# Reshaping a nanobody against a WGR domain

Let's begin with the surface our binder covers. It belongs to a WGR domain-containing protein from Gammaproteobacteria, and it is made mostly of beta strands, with a few loop residues alongside. Hydrophobic, polar and charged side chains all have a place on it.

Here is the target: MLSTWTKIEPTRNCYRFYAISLADDLFNAYVVSCAWGRIGAKKFRRKVVVFNSLEEAMTKIKYEESLRLKHQYQPA

And here is our starting binder, a nanobody of 119 residues: QVQLVESGGGLVQPGGSLRLSCAASGSIDDIVYMGWYRQAPGEQRESVASMTVNGTTRYADSVKGRFTISRDNAKNTVALQMNSLKPEDTAVYYCHAFHQGLFGETYYWGQGTQVTVSS

Predicted structure:
Amino acid sequence: MLSTWTKIEPTRNCYRFYAISLADDLFNAYVVSCAWGRIGAKKFRRKVVVFNSLEEAMTKIKYEESLRLKHQYQPA
Amino acid sequence: QVQLVESGGGLVQPGGSLRLSCAASGSIDDIVYMGWYRQAPGEQRESVASMTVNGTTRYADSVKGRFTISRDNAKNTVALQMNSLKPEDTAVYYCHAFHQGLFGETYYWGQGTQVTVSS
């Protein structure tokens, strides 16, 4: 599962992305990865959080998506 | 794309130790976690240990206290130190990585390395 968001405001030199993924490893863990940075840059930041349940992982994902909407990102 | 190459398998007596290594090459900045799985003949593949890029580790109950996953001098190499080996640890051990790009997700597996624990 991958949820990708962008905020592009050229007059403010704003070219940002925010990508959220959900993966499970056959270890019964749910891995949520959030990656963000400037579109086209070689480096970006990443934070990874591991959950024992799908419900907790989805709650984290929905929270992060709501923040993107609040901060005027658009779904990509 | 990512390529995973395992090494370090072999034959060892019970109670012995082995160190497996997995080198990742290619688009390694997009790797979210790496880990090890194993499969014995006639059994389903099972997770052994994993480490996220932030350093969070997880272990199967059967290996806790005996196996340690770590990064080996570079973020693109993951090692599995296996101590106090038992015959039940005999399996093919596979390196595994989850890769997340901006617009795509991919799972990668190595070719496997045989670990045999026998007298």
């Amino acid at each position: 599962m991958l949820s990708t968001w962008t905020k592009i405001e050229p007059t403010r030199n704003c070219y940002r992305f925010y990508a959220i993924s959900l993966a499970d490893d056959l270890f019964n863990a749910y891995v949520v990865s959030c990656a963000w940075g400037r579109i086209g840059a070689k480096k970006f930041r990443r934070k990874v959080v591991v959950f024992n349940s799908l419900e907790e992982a989805m709650t984290k994902i929905k929270y992060e998506e709501s923040l993107r909407l609040k901060h005027q990102y658009q779904p990509a | 794309q990512v390529q995973l190459v395992e090494s370090g398998g072999g034959l060892v007596q019970p109670g012995g130790s082995l160190r497996l290594s997995c080198a990742a090459s290619g688009s390694i900045d997009d790797i979210v976690y790496m880990g090890w799985y194993r499969q014995a003949p006639g059994e389903q593949r099972e997770s052994v240990a994993s480490m996220t890029v932030n350093g969070t580790t997880r272990y199967a109950d059967s290996v806790k206290g005996r196996f340690t996953i770590s990064r080996d001098n570079a973020k693109n190499t993951v090692a599995l130190q296996m101590n106090s080996l038992k015959p039940e640890d005999t399996a093919v051990y596979y390196c595994h990585a989850f890769h997340q790009g901006l617009f795509g997700e991919t799972y990668y597996w190595g070719q496997g390395t045989q670990v045999t624990v026998s007298s």

All the structures and binding effects you will meet are model predictions, and experiments might tell a different story. We number residues sequentially along each chain, without an antibody numbering scheme. Every mutation is in the binder, and each mutant is built on the running best and compared with it.

## 1. Y33W and V53Q

With the starting design as our baseline, Y33W and V53Q together raise predicted affinity. In CDR1, Tyr33 rests against target Asp25 and Val31. The larger tryptophan keeps both, reaches target Asp24 and Leu26, and hydrogen-bonds to the backbone of that Asp24. Position 53, in CDR2, only grazes the target before and after. The contacts point toward tryptophan, but we cannot separate the two mutations. We carry both forward.

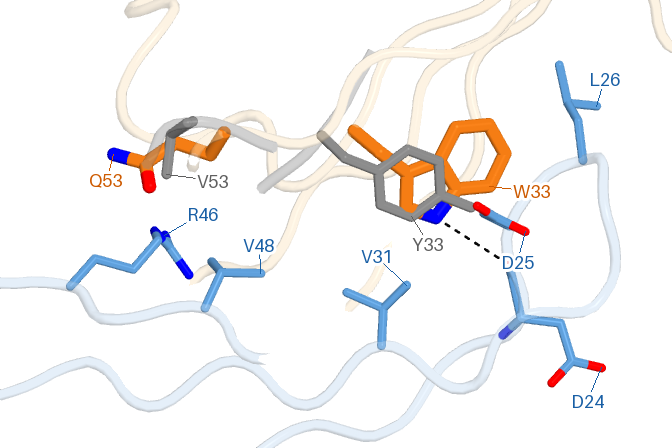
Y33W and V53Q, with old side chains in gray, new ones in orange, and target Asp24, Asp25, Leu26, Val31, Arg46 and Val48 in blue. Only one of the repeated predictions is pictured each time, with dashes for its possible hydrogen bonds; a bond that most other predictions lack is treated as absent in the text.

## 2. W33F and G104S

In terms of predicted binding, W33F with G104S is an improvement over the running best. Phe33 stays against target Asp24, Asp25 and Val31, but gives up Leu26 and the hydrogen bond, so that bond looks dispensable. Position 104, in CDR3, still just brushes target Leu2, while nearby binder residues Leu102 and Phe103 pick up target Phe44 and Thr4, respectively. Either mutation could be responsible, and both stay.

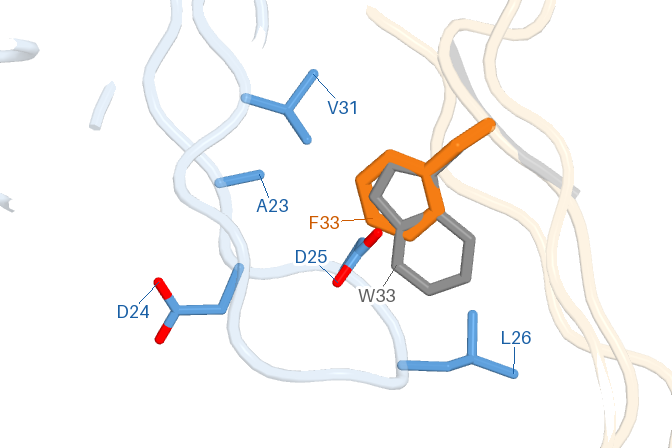
W33F beside target Ala23, Asp24, Asp25, Leu26 and Val31.

## 3. V32F and T52S

Now we evaluate V32F with T52S, and the result is predicted to be a far looser binder than the running best. Val32 in CDR1 sits against target Ser33 and Val48, and Thr52 in CDR2 against target Val50. The mutant cannot be placed reliably, so we have no new contacts to read. Perhaps phenylalanine is too big for the valine's space, though serine also costs position 52 a methyl group. We keep neither.

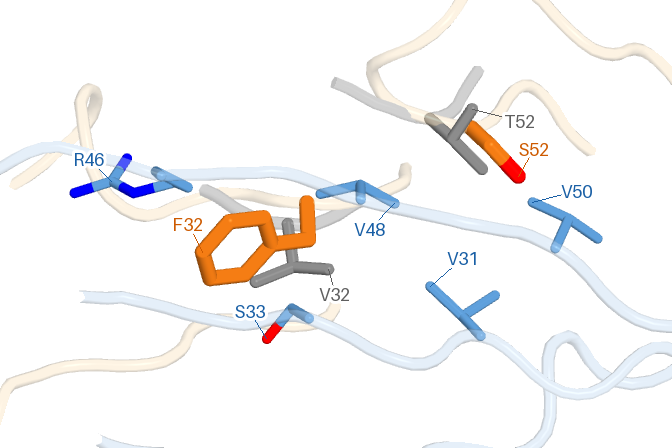
V32F and T52S near target Ser33, Arg46, Val48 and Val50.

## 4. Q100I

We modify the binder through Q100I alone, and its predicted affinity falls steeply. Consider what Gln100 does from CDR3: it hydrogen-bonds to target Ser21, Ser33 and Arg46, and to the backbone of Ala19. Isoleucine still lies against target Leu2 and Ser21, but its hydrocarbon side chain cannot hydrogen-bond, and the network disappears. Binder Leu102 also loses target Phe44. This spot appears to need a polar partner, and glutamine stays.

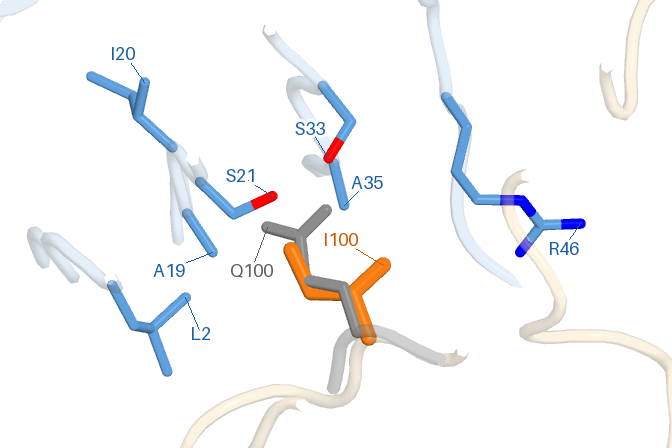
Q100I among target Leu2, Ala19, Ser21, Ser33 and Arg46.

## 5. D30S and R58I

Under D30S and R58I, computed affinity goes down sharply. In the running best, Asp30 in CDR1 forms a salt bridge with target Arg46. Arg58 in CDR2 pairs with target Asp25 and leans on Phe27 and Ala29. Both replacements are uncharged, and no dependable complex emerges. Lost charge pairing is a plausible cause, but we cannot say which position matters more. We drop both.

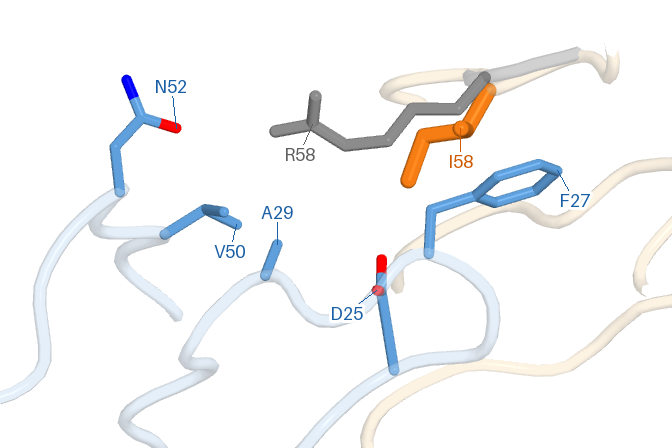
R58I, laid onto the earlier design's pose, with target Asp25, Phe27 and Ala29.

## 6. S50T and N54Y

What S50T and N54Y do to predicted binding is weaken it greatly. Both are in CDR2, where position 50 touches target Phe27 either way. Asn54 hydrogen-bonds to the backbone of target Val48; tyrosine bonds to the backbone of target Arg46 instead, and spreads over Arg46, Lys47 and Val48. Binder Thr52 gains target Val48 too. The interface looks fuller, so the contacts don't readily explain the loss. The running best stands.

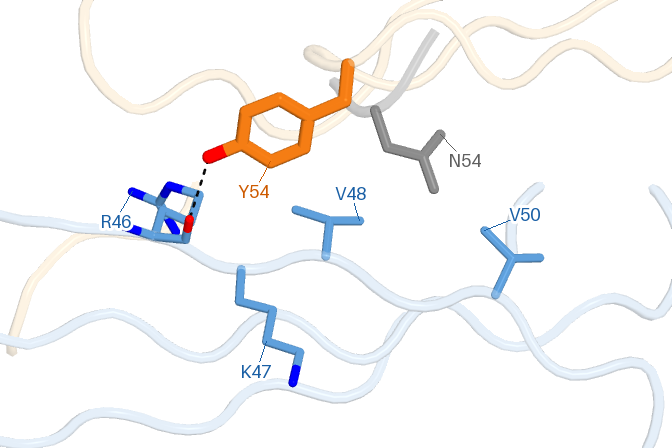
N54Y alongside target Arg46, Lys47, Val48 and Val50.

## 7. G35W

Against the running best, G35W lowers predicted affinity by a wide margin. Gly35, in CDR1, scarcely reaches target Leu26, and with tryptophan there the binder finds no convincing position on the target. Glycine has no side chain, so a likely reading is that a bulky ring crowds either the target or the binder's own neighboring residues. We keep glycine.

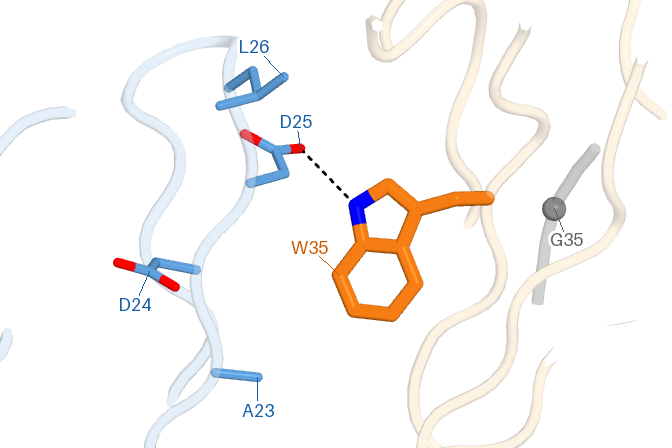
G35W facing target Ala23, Asp24, Asp25 and Leu26.

## 8. Q100I and G101K

For modelled binding, Q100I with G101K is a long step backward from the running best. We again remove the amide that bonds to target Ala19, Ser21, Ser33 and Arg46. Next door, lysine replaces a glycine that skims target Leu2 and Ala19. The new complex is too uncertain to interpret, and since Q100I is already very costly alone, we learn little about lysine. Neither goes forward.

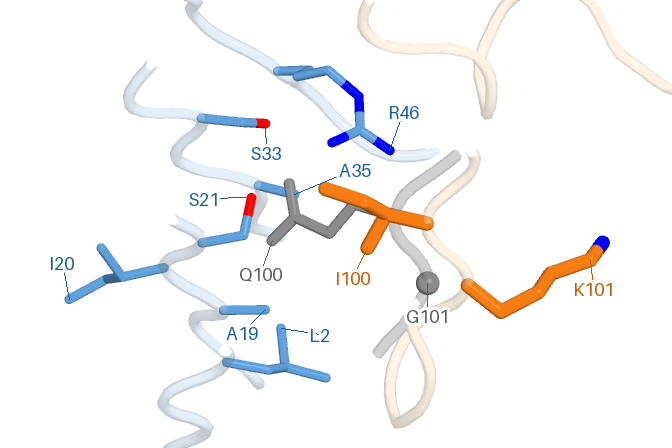
Q100I and G101K with target Leu2, Ala19, Ser21, Ser33 and Arg46.

## 9. S104D

Here it is S104D we are evaluating, and the mutant is predicted to bind about as tightly as the running best. Serine and aspartate alike make only glancing contact with target Leu2, so the added charge probably has little to interact with. We stay with serine.

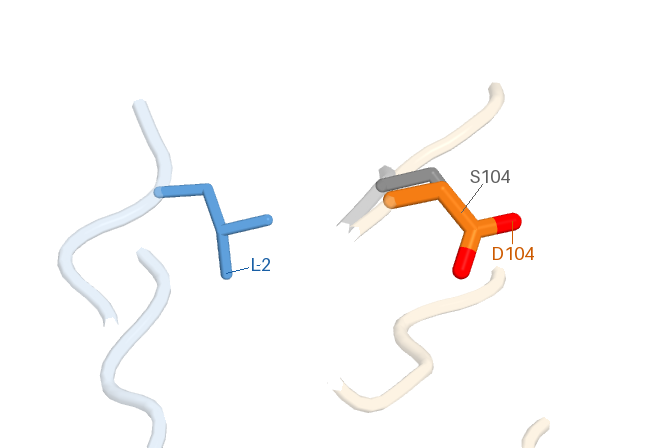
S104D next to target Leu2.

## 10. E105D

We change the binder through E105D, and its computed affinity rises. Glu105, in CDR3, lies on target Met1 and Leu2 and bonds to the Met1 backbone. Aspartate, with the same charge but one methylene fewer, switches to target Ser21, touching it and hydrogen-bonding to it. Binder Gln100 meanwhile leaves target Leu2 and settles against Ser33, adding a bond to its backbone. The shorter acid seems to suit this serine patch, and Asp105 joins the running best.

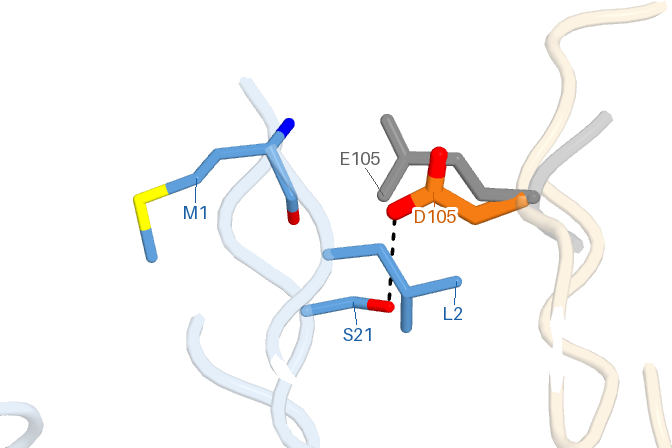
E105D with target Met1, Leu2 and Ser21.

## 11. L102I and S104G

Under L102I and S104G, predicted affinity holds steady. Like leucine, Ile102 in CDR3 touches target Phe17 and bonds to Thr4 through its own backbone, which needs no particular side-chain chemistry. It loses target Phe44, while binder Phe103 gains target Thr6, and position 104 remains marginal. These small exchanges may cancel or may simply matter little. We adopt neither mutation.

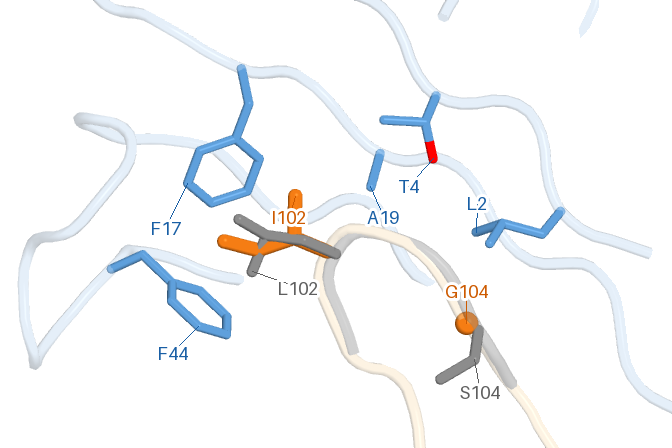
L102I and S104G near target Leu2, Thr4, Phe17 and Phe44.

## 12. S104E and Y107K

The expected effect of S104E and Y107K on binding is to weaken it. Tyr107, in CDR3, covers target Ala23 and bonds to the backbone of Asp24. Lysine keeps that bond and adds a salt bridge to the same aspartate, but loses the alanine. Binder Asp105 also lets go of target Ser21, while Glu104 hardly engages. The new charge pair apparently cannot make up for what is lost, and we discard both mutations.

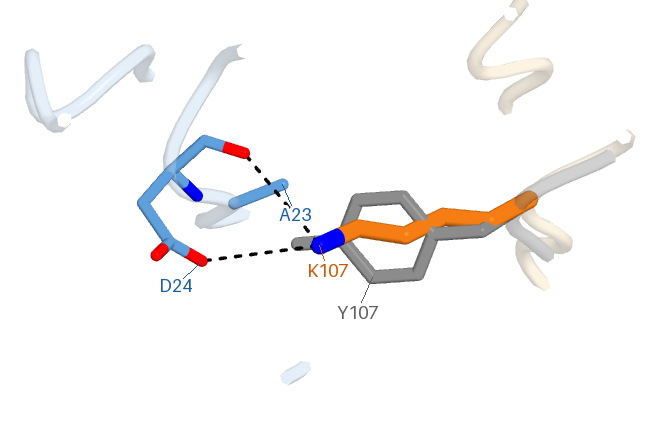
Y107K beside target Ala23 and Asp24.

## 13. F98L and G101N

With the running best as the baseline, F98L and G101N lower predicted affinity drastically. Phe98, in CDR3, lays its ring on target Ser21 and Ala23, whereas Gly101 only skirts target Leu2 and Ala19. We get no trustworthy placement for the mutant. Leucine may be a poor substitute for a flat ring, but asparagine could also disturb the loop. We leave both behind.

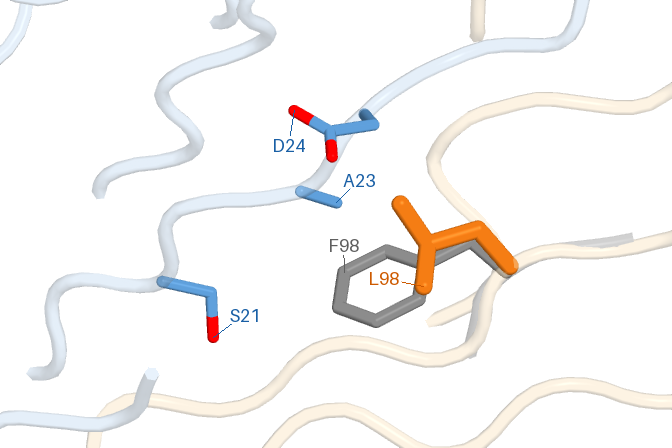
F98L, laid onto the earlier design's pose, with target Ser21, Ala23 and Asp24.

## 14. T52V and H99Y

In terms of computed binding, T52V with H99Y improves on the running best. Thr52 is only loosely in touch with target Val48 and Val50. Valine swaps its hydroxyl for a methyl and nestles against both, a natural hydrophobic match. Position 99, in CDR3, has no lasting target contact either way, though it could contribute indirectly.

Elsewhere, binder Asp29 takes over from Leu102 in touching target Phe44, binder Gln53 gains target Val48, and binder Asp30 loses its salt bridge to target Arg46. We carry both mutations forward.

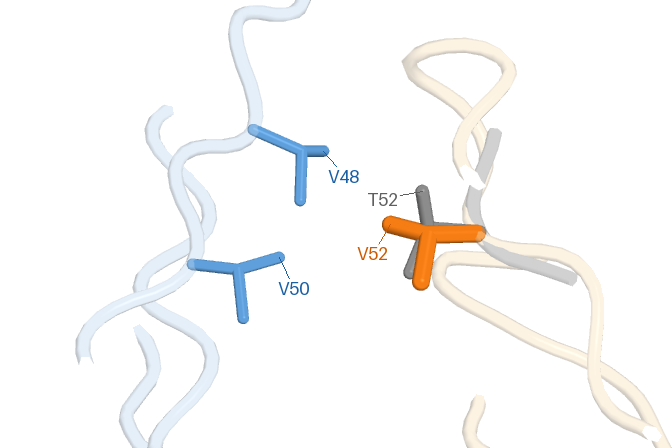
T52V opposite target Val48 and Val50.

## 15. G35Y and Y59L

We turn to G35Y with Y59L, and the predicted result is a much looser binder than the running best. Tyr35 does press on target Leu26, which glycine hardly reaches. But binder Asp29 loses target Phe44 and Arg46, and binder Phe33 loses target Asp24. Position 59, in CDR2, stays at the fringe of target Phe27. Remembering G35W, we can suspect that a large ring displaces CDR1, without ruling out Y59L. Neither is kept.

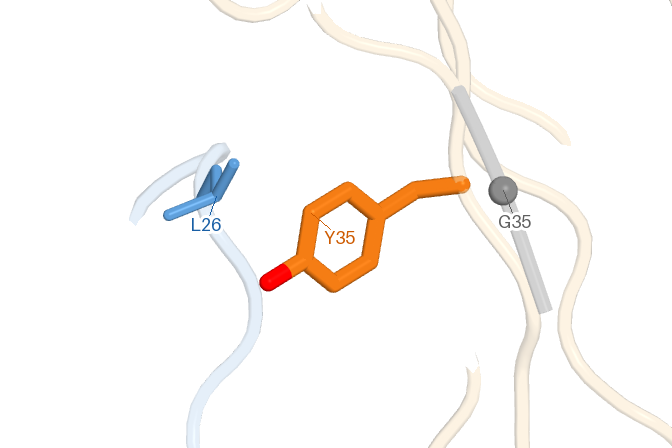
G35Y next to target Leu26.

## 16. V32I and F103W

When we modify the binder through V32I and F103W, its modelled affinity falls. Both side chains grow and touch more: Ile32 adds target Arg46 to Ser33 and Val48, and Trp103, in CDR3, adds target Thr6 to Thr4. Binder Asp30 even regains its salt bridge. Yet binder Asp29 slips off target Phe44, and binder Val52 off target Val48, so the added bulk may unsettle the fit nearby. We set both aside.

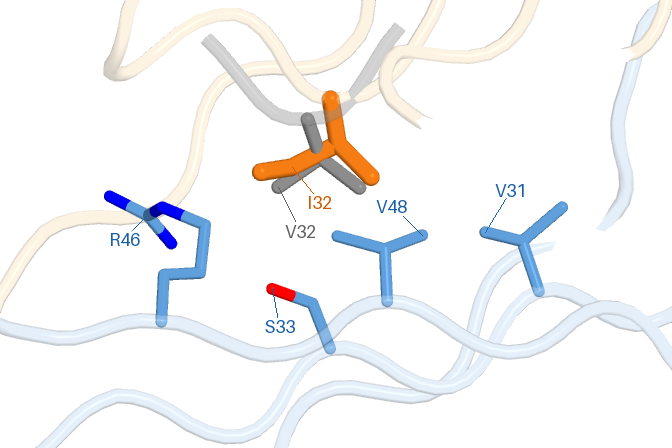
V32I among target Val31, Ser33, Arg46 and Val48.

## 17. F98Y and G101L

Under F98Y and G101L, expected affinity stays about level. Tyr98 keeps the ring on target Ser21 and Ala23 and hydrogen-bonds to that serine, while binder Gln100 and Asp105 lose their bonds to it. That looks like an exchange of partners. Leu101, like glycine, only grazes target Leu2 and Ala19. The running best is unchanged.

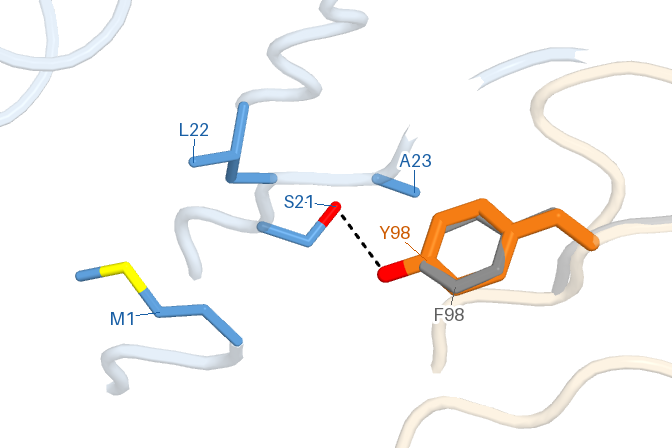
F98Y with target Met1, Ser21, Leu22 and Ala23.

## 18. N54D and D105Q

What N54D and D105Q do to predicted binding is weaken it severely. Asp54 loses asparagine's bond to the target Val48 backbone, perhaps because a carboxylate cannot donate a hydrogen bond. Gln105 leaves target Ser21 for Met1 and Leu2, where the equally long glutamate also sits. Binder Gln100 loses its bonds to the target backbone at Ala19 and Ser33, although binder Asp30 recovers its salt bridge. We cannot divide the cost between the mutations, and we keep neither.

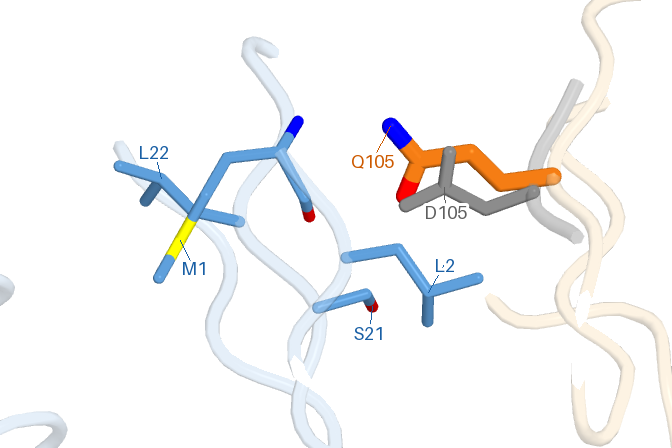
D105Q near target Met1, Leu2, Ser21 and Leu22.

## 19. F98Y

Compared with the running best, F98Y alone keeps predicted affinity at baseline. The ring still covers target Ser21 and Ala23, and its new hydroxyl bonds to the serine. In return, binder Asp105 loses its bond there, and binder Gln100 gives up some contact with target Ser33. Since the outcome is similar with or without G101L, leucine at 101 also seems tolerated. We retain Phe98.

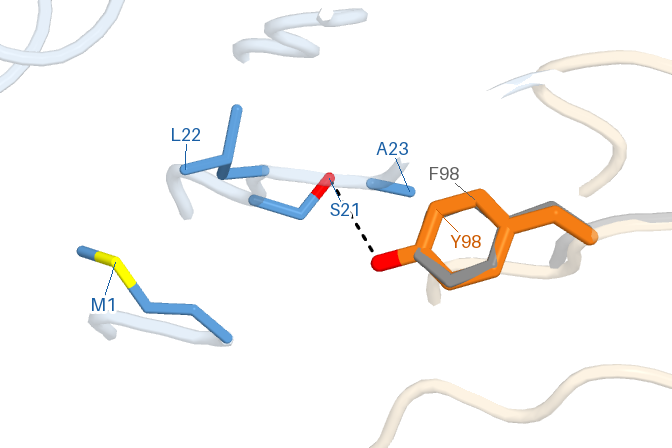
F98Y beside target Met1, Ser21, Leu22 and Ala23.

## What this target wants from a binder

Our overall best carries Y33F, T52V, V53Q, H99Y, G104S and E105D. It is predicted to bind far better than the starting design, and its interface is modelled with confidence.

Here is its sequence: QVQLVESGGGLVQPGGSLRLSCAASGSIDDIVFMGWYRQAPGEQRESVASMVQNGTTRYADSVKGRFTISRDNAKNTVALQMNSLKPEDTAVYYCHAFYQGLFSDTYYWGQGTQVTVSS

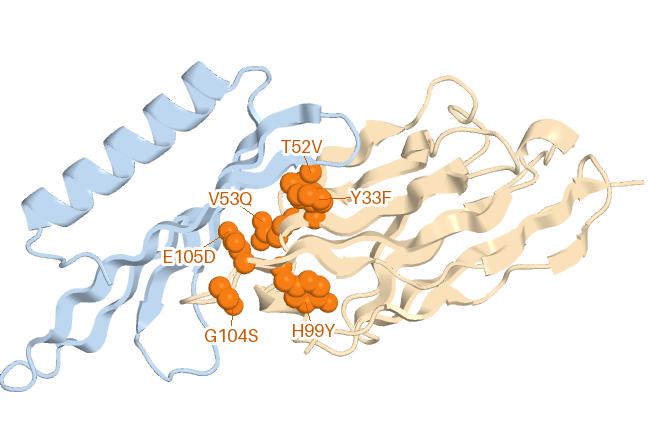
The whole final complex, with the target in pale blue, the binder in pale orange, and side chains that differ from the start as orange spheres.

So what should you take home? Around target Ser21 and Ser33, the predictions favor polar side chains of a particular reach: glutamine at binder position 100 and aspartate at 105. Each is backed by a single mutation.

Around that center, they favor hydrophobic side chains that fit closely, though here most evidence comes from paired mutations. Binder Val32 and Val52 meet target Val48, and binder Asn54 bonds to its backbone. Rings at binder positions 33, 98 and 107 cover the target from Ser21 to Leu26, with phenylalanine or tyrosine serving at 98. Binder Tyr37, Ser47, Ser50 and Arg58 line the target's Leu26 and Phe27 loop. There is some freedom at binder position 104, and isoleucine can stand in at 102.

The predictions argue against large rings at binder position 35 and against trading Gln100 for a hydrophobic residue such as isoleucine. More tentatively, they discourage enlarging binder Val32, replacing Asn54 or Tyr107, or removing the charges at 30 and 58 together. And an extra salt bridge or a broader contact is no guarantee: they favor a new interaction only when it is worth what the neighboring residues give up.